User: The target is a papain-family (peptidase C1A) protein from bdelloid rotifers, possibly a single domain of it, and the binder is a 92-residue minibinder.

Target sequence: MVLSVVSTEVIESLHAIKTKKLVQGSSARVYDCCQTIDDPFDCLKNLTGICRQSDYPDILRQCNPNQCTIYAKFDTINRLTSKSEMTMLSWIQDSTLWAGIDASAESFMLYDKGVYDVSNCEQTIWDHVIQIVGYGVEEGRPFWICKNSWGETWGEQGYIRIVRGKNMCGIATHVIQLDSKQTSGAIRSHNIISIYFLVLLVTMAAKMGDQFN

Starting binder: DDDGKNEMHMFLPPSNIDDDAPGAYNITVTRDKDDGALDIKAKAGDETVTLRKKPGEEPELKLKSKDPDSKEGKAIKLVAEKALKIAEKMFS

Structure prediction before any mutation:
Amino acid sequence: MVLSVVSTEVIESLHAIKTKKLVQGSSARVYDCCQTIDDPFDCLKNLTGICRQSDYPDILRQCNPNQCTIYAKFDTINRLTSKSEMTMLSWIQDSTLWAGIDASAESFMLYDKGVYDVSNCEQTIWDHVIQIVGYGVEEGRPFWICKNSWGETWGEQGYIRIVRGKNMCGIATHVIQLDSKQTSGAIRSHNIISIYFLVLLVTMAAKMGDQFN
Amino acid sequence: DDDGKNEMHMFLPPSNIDDDAPGAYNITVTRDKDDGALDIKAKAGDETVTLRKKPGEEPELKLKSKDPDSKEGKAIKLVAEKALKIAEKMFS
């Protein structure tokens, strides 16, 4: 269930970043249709994306992939193979990230505040998935900002800061970035202006010909 | 540059907003090392809000929006307030 929820959230966030429109996706459809040991993104790409939660609200325990229409899609699945947190820093500038981590330590379960930096987690396996939503620095100490799925009373309003730069708990070992060609919401706010501007350019081009290129 | 700065950047969706609400906001938070004041900037398209919170004082919010009573204007205020709660926990 955590895997279906976080995978849906990454696609939701990509859609919101690219189109400026936040729509809740159906993690129930992901659960019903994309049961995998690892991430569900190859399965979801074959299904062409995710549906609105309102159109597929409940787990049916049977895949009904055509019960709804796709509202959010992605074109590219970029799986990190280098464990490069510098690559992750580049990716986070215009997307959020799916990341598998070792969350087996009690200090993770009991996390309340601060930059998480521990010695009792592994870097090669994962038992939990989080959404990396940002990054920062505190007193020269770099960190990732990660959304957990355990509610707002856990950690820092439902978030955890994990030290950046040392593959803490395998945060750089199983990372996925999704990419899309969709237009940003800035175009939405300028649609009328853009249409007017386009009409003006076509009129000017007709008078002066195509040499303006 | 990581040294000596107290800042963060994140994508943050608004809480408790209907479907079709404006999307994820790009949030920047900085903290003054001397007096602990927080500066929060939230941006999505043409919508911008800044919030400054000095310790012991009420936050000062400035909204740049074409229609502050719209879903977009209300959402960016909520996102800035959410970012403040997160930042106050982080830097407390």

Where is the site?

Model: The binder's first strand pairs with the target strand running from Val133 to Glu138. A binder loop lies along target Lys20 and Leu22, and the binder's helix rests against target Glu156, Gln157 and Tyr159. All structures and outcomes here are a model's predictions, plausible but never checked by experiment.

User: Each trial alters the parent, the best binder so far. What does Asp20Glu + Ser92Glu do?

Model: It ranks worse, and the pose shifts. The binder's loop loses the salt bridge from Asp20 to target Arg52, despite keeping its charge. Glu92 retains the backbone hydrogen bond to target Lys113 but lacks serine's side-chain bond.

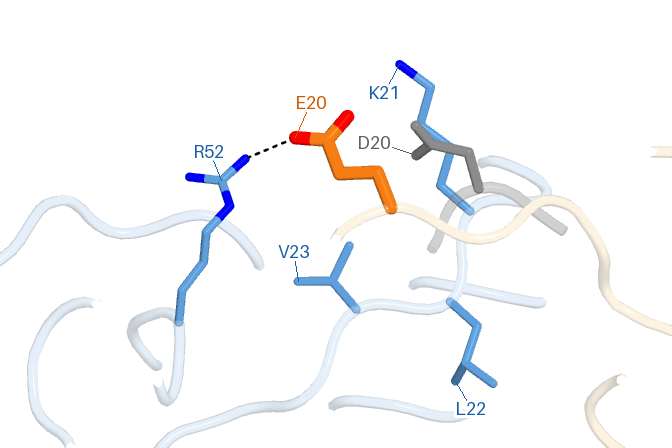
Asp20Glu near target Leu22 and Arg52, with the old side chain gray, the new one orange and target residues blue. These views use one predicted model apiece and draw its polar contacts as dashes; the text counts only contacts that most of the models share.

User: And Asp3Glu + Ile86Met?

Model: The modelled interface deteriorates sharply, although Glu3 gains a backbone hydrogen bond to target Gly140. In the helix, Ile86 packs against target Gln157 and Tyr159, whereas methionine holds only Tyr159. Binder Met10 also loses that tyrosine, so branched isoleucine may help organize this patch.

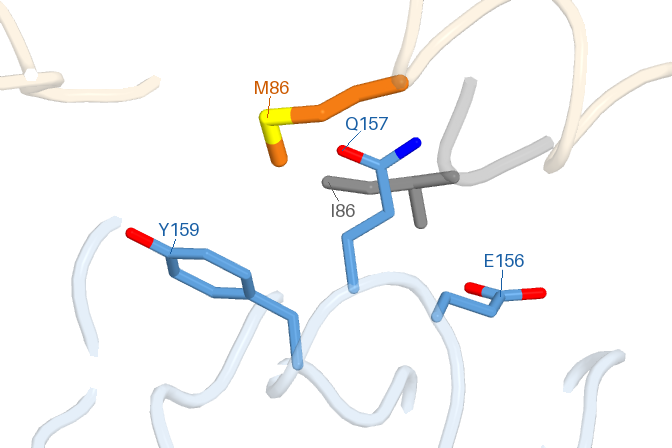
Ile86Met with target Glu156, Gln157 and Tyr159.

User: What about Pro22Gln + Gly23Gln?

Model: This ranks far worse. The glutamines touch target Leu22 and Lys20, but the pose moves and Gly23's backbone hydrogen bond to target Lys20 disappears. The loop may need a backbone shape that proline and glycine favor.

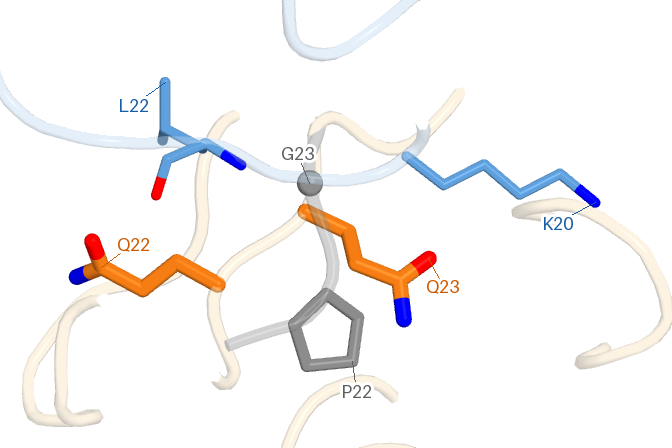
Pro22Gln + Gly23Gln by target Lys20 and Leu22, the old binder laid onto the new pose.

User: How does Asp2Asn + Phe11Asp fare?

Model: It underperforms badly in silico, with no reliable pose. Asp2 only grazes the target, but Phe11, in the binder's strand, nestles among target Ile17, Gln93, Asp94 and Thr96. Replacing that ring with a small charge near Asp94 is the likelier cause.

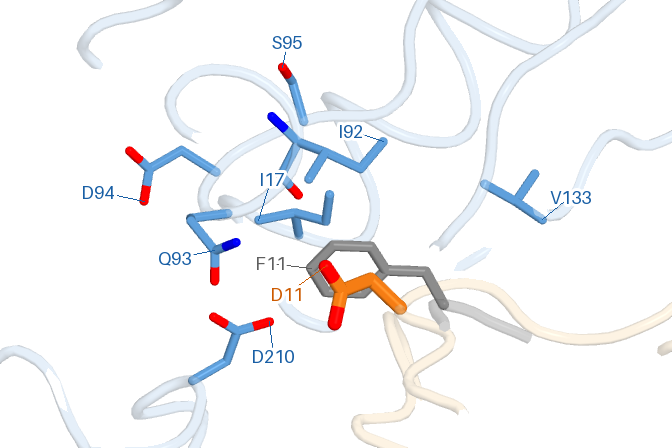
Phe11Asp with target Ile17, Gln93, Asp94 and Val133.

User: And Gly23Ala + Met90Arg?

Model: The pair ranks far worse, and the model cannot place the binder confidently. In the parent's helix, Met90 lies against target Glu156 and Arg161. A second arginine might repel Arg161, or alanine might strain the loop.

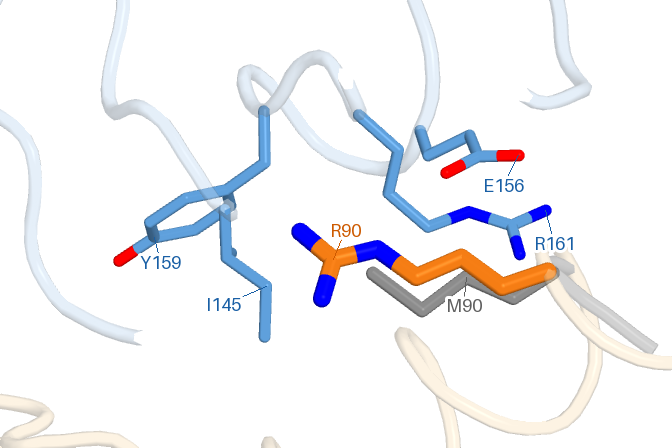
Met90Arg near target Glu156 and Arg161, the variant laid onto the earlier pose.

User: What happens with Asp20Arg + Asp46Gln?

Model: The modelled interface deteriorates. Position 46 makes no lasting contact either way, while Arg20 gives up the salt bridge to target Arg52, as expected when the charge is reversed.

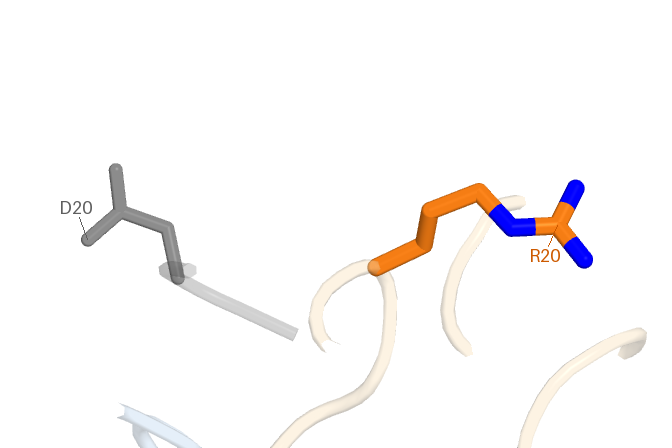
Asp20Arg, the old binder laid onto the new pose, with no target residue close enough to draw.

User: And Asp2Phe + Gly45Leu?

Model: The ranking is essentially unchanged. Phe2 skims target Val137 and Gly140 much as aspartate does, and Leu45 loses only a faint touch on target Lys20. Neither hydrophobic loop residue finds a surface to settle on.

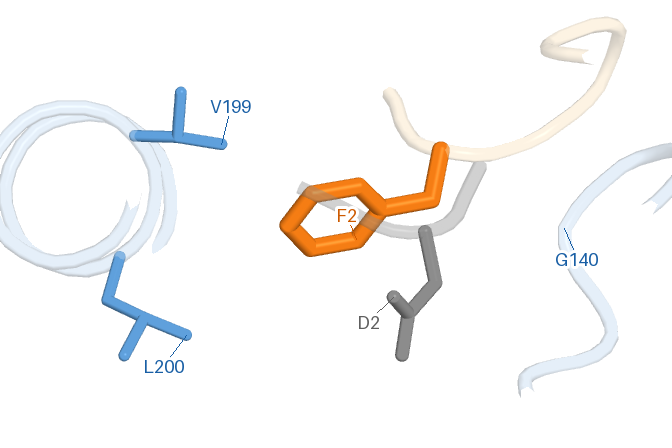
Asp2Phe near target Gly140, Val199 and Leu200, the old binder laid onto the new pose.

User: What does Lys5Asp + Gly23Thr give?

Model: A far worse rank. Asp5 adds backbone bonds to target Glu138 and Glu139, though it brings negative charge to an acidic stretch. Thr23 leans on target Leu22 but loses the bond to target Lys20. Every Gly23 replacement so far fares badly, which suggests glycine matters, although none is tested alone.

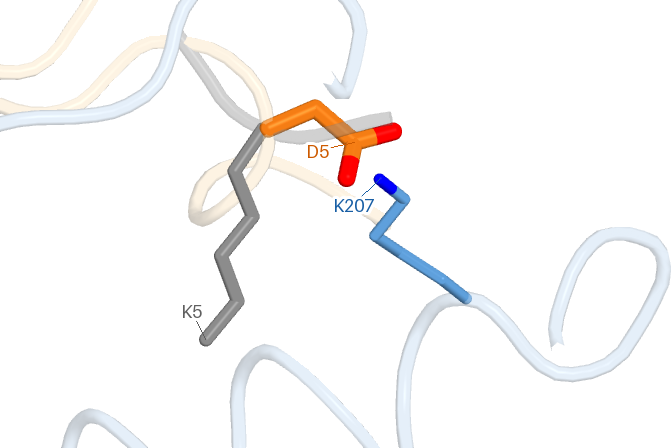
Lys5Asp near target Lys207, the old binder laid onto the new pose.

User: How about Asp19Arg + Lys89Met?

Model: It underperforms in silico. The pose shifts, with Arg19 resting on target Gln24. In the helix, uncharged Met89 still packs against target Glu156 but cannot replace lysine's salt bridge to target Asp112 or its hydrogen bond to target Gly155. Binder Ser92 also lets go of target Lys113.

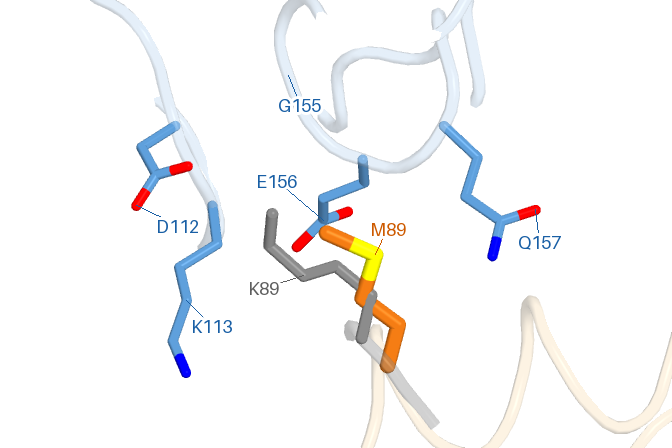
Lys89Met with target Asp112, Gly155 and Glu156.

User: And Asp2Asn + Glu72Ile?

Model: This ranks worse, with a shifted pose. Neither new residue holds the target and the old ones hardly do, so the contacts leave the result unexplained.

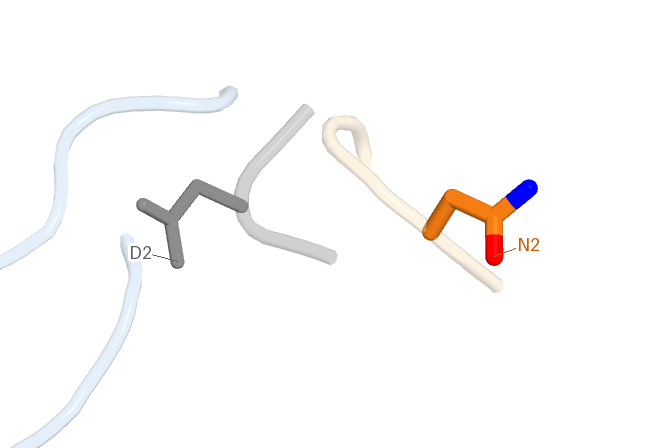
Asp2Asn, the old binder laid onto the new pose, with no target residue within drawing range.

User: What of Lys33His + Ile86Glu?

Model: The modelled interface deteriorates severely, leaving no dependable pose. Lys33 has no stable target contact to lose, so the probable cause is Glu86, which puts a charge where isoleucine covers target Gln157 and Tyr159.

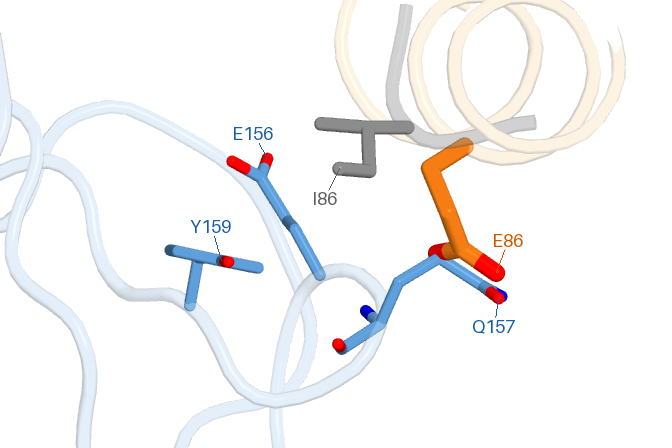
Ile86Glu near target Gln157 and Tyr159, the variant laid onto the earlier pose.

User: And Lys85Leu + Lys89Gln?

Model: It ranks worse. Leu85 only brushes target Gln157, where lysine packs. Gln89 hydrogen-bonds to that residue, but the salt bridge to target Asp112 goes, along with binder Ser92's bonds to target Lys113. Both neutral replacements at 89 show these losses, suggesting that the charge anchors the helix end.

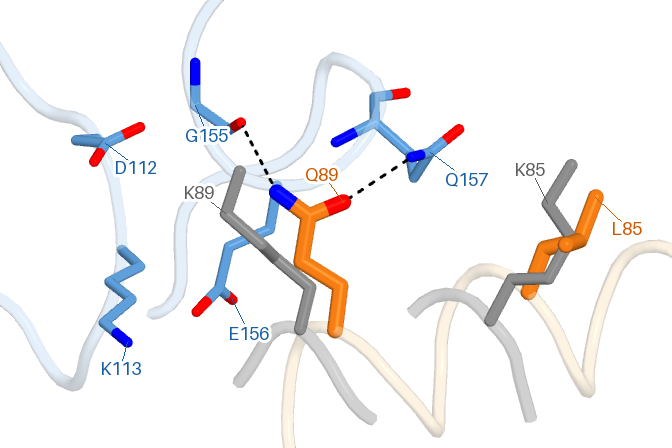
Lys85Leu + Lys89Gln with target Asp112, Lys113 and Gln157.

User: What does Asn6Asp + Ala24Ile do?

Model: It outperforms the parent in silico and takes its place. Ala24, in the loop, scarcely reaches the target, whereas isoleucine packs against the target helix at Ser13, Ala16 and Ile17. That larger hydrophobic contact probably explains the gain, since Asp6 loses a hydrogen bond to target Glu139's side chain and sits near the like charge of target Glu138.

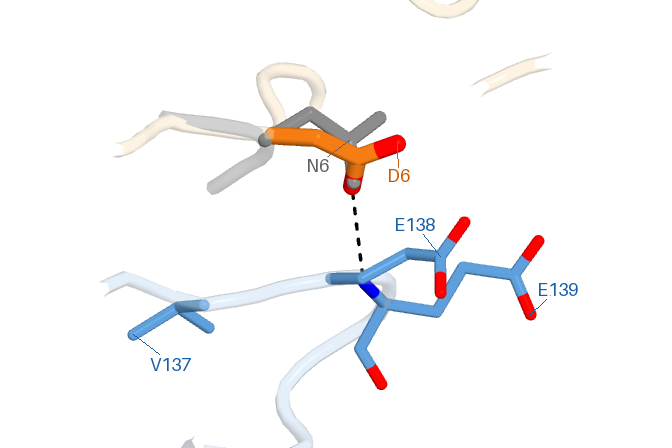
Asn6Asp with target Val137, Glu138 and Glu139.

User: And Ile17Arg + Asp19Glu?

Model: The rank holds about level, so the parent stays. Binder position 17 trades packing on target Leu22 for a salt bridge to target Glu12. Glu19 loses the salt bridge that Asp19 makes with target Arg52 in this parent, but binder Asp20 takes it over. The exchanges seem to cancel.

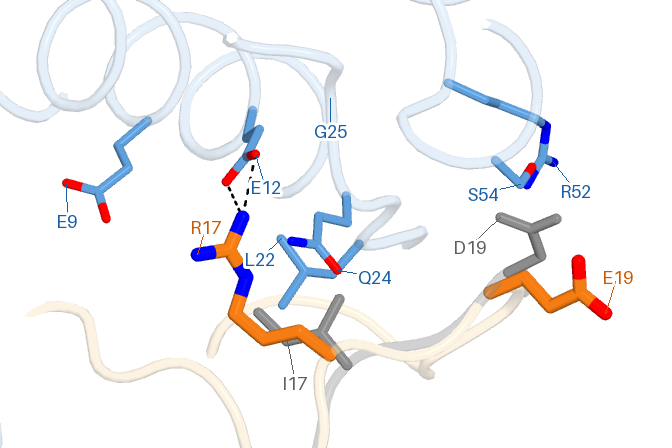
Ile17Arg + Asp19Glu with target Glu12, Leu22 and Arg52.

User: How does Glu7Asp + Pro22Thr compare?

Model: The modelled interface is about as good, and neither substitution is kept. Position 7 pairs with target Val137 through its backbone, which a shorter side chain preserves. Thr22 adds a backbone bond to target Leu22 without evident benefit, so proline appears dispensable there.

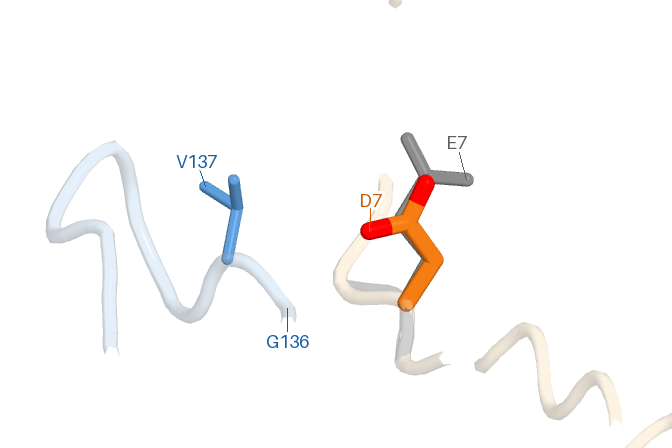
Glu7Asp with target Gly136 and Val137.

User: What about Met8Phe + Lys33Arg?

Model: The modelled interface improves, making this the parent. Phe8 packs on target Phe143 and Ile145 as methionine does, and its broad, rigid ring may cover that hydrophobic patch better. In a loop, Arg33 rests against target Glu139, which lysine hardly reaches. Either could account for the gain.

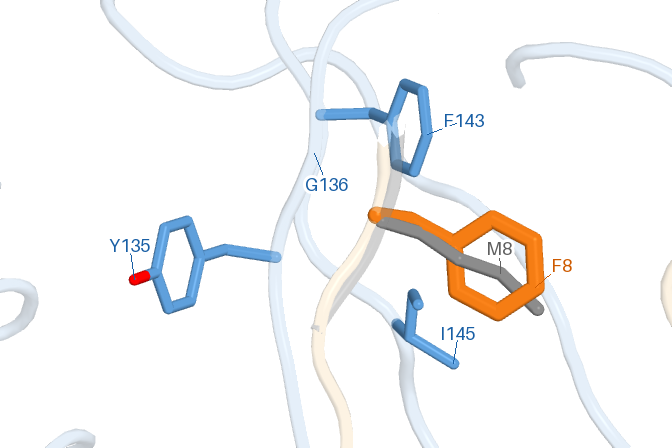
Met8Phe with target Phe143 and Ile145.

User: And Phe11Gly + Arg33Lys?

Model: It ranks far worse, and the pose shifts. Gly11 keeps the backbone bond to target Val133 but loses all the packing on target Ile17 and Gln93 through Thr96. Lys33 drops its contact with target Glu139, but earlier parents manage with lysine, so the missing ring probably matters most.

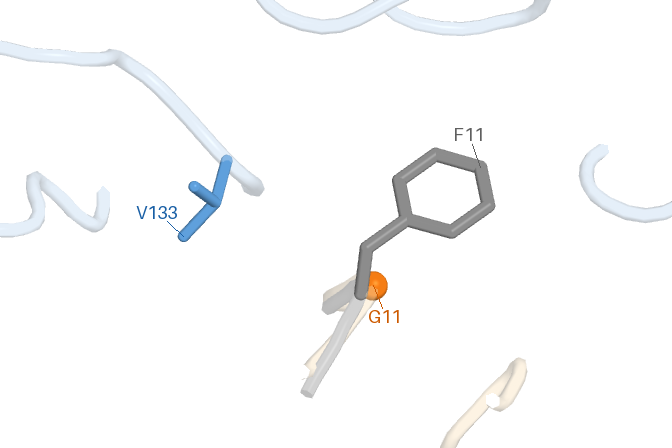
Phe11Gly with target Val133, the old binder laid onto the new pose.

User: Which design is best overall, and what does this target want?

Model: The best carries Asn6Asp + Met8Phe + Ala24Ile + Lys33Arg. It ranks far better than the start, with a confidently predicted interface.

Final binder: DDDGKDEFHMFLPPSNIDDDAPGIYNITVTRDRDDGALDIKAKAGDETVTLRKKPGEEPELKLKSKDPDSKEGKAIKLVAEKALKIAEKMFS

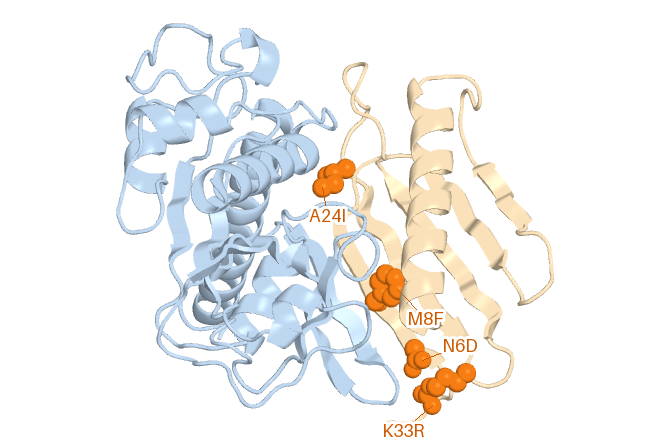
The final complex, target pale blue and binder pale orange, with side chains that differ from the start as orange spheres.

The predictions favor a binder strand paired with target Val133, Tyr135 and Val137 and carrying large hydrophobic side chains: Phe8 over target Phe143 and Ile145, Met10 against target Tyr159, and Phe11 beside target Ile17 and Gln93. In the binder's loops, they favor flexible Gly23 bonded to target Lys20, bulky Ile24 against the target helix, and perhaps Arg33 by target Glu139. An aspartate within reach of target Arg52 may help, though the final interface does not feature that bridge.

On the binder's helix, they favor branched Ile86 over target Tyr159, positive Lys89 facing target Asp112, and uncharged Met90 by target Arg161, with Ser92 just beyond bonding to target Lys113.

They argue against shrinking Phe11, replacing Gly23, neutralizing Lys89, or putting charge at binder positions 11, 86 or 90. Because the substitutions come in pairs, each single-position preference remains an inference.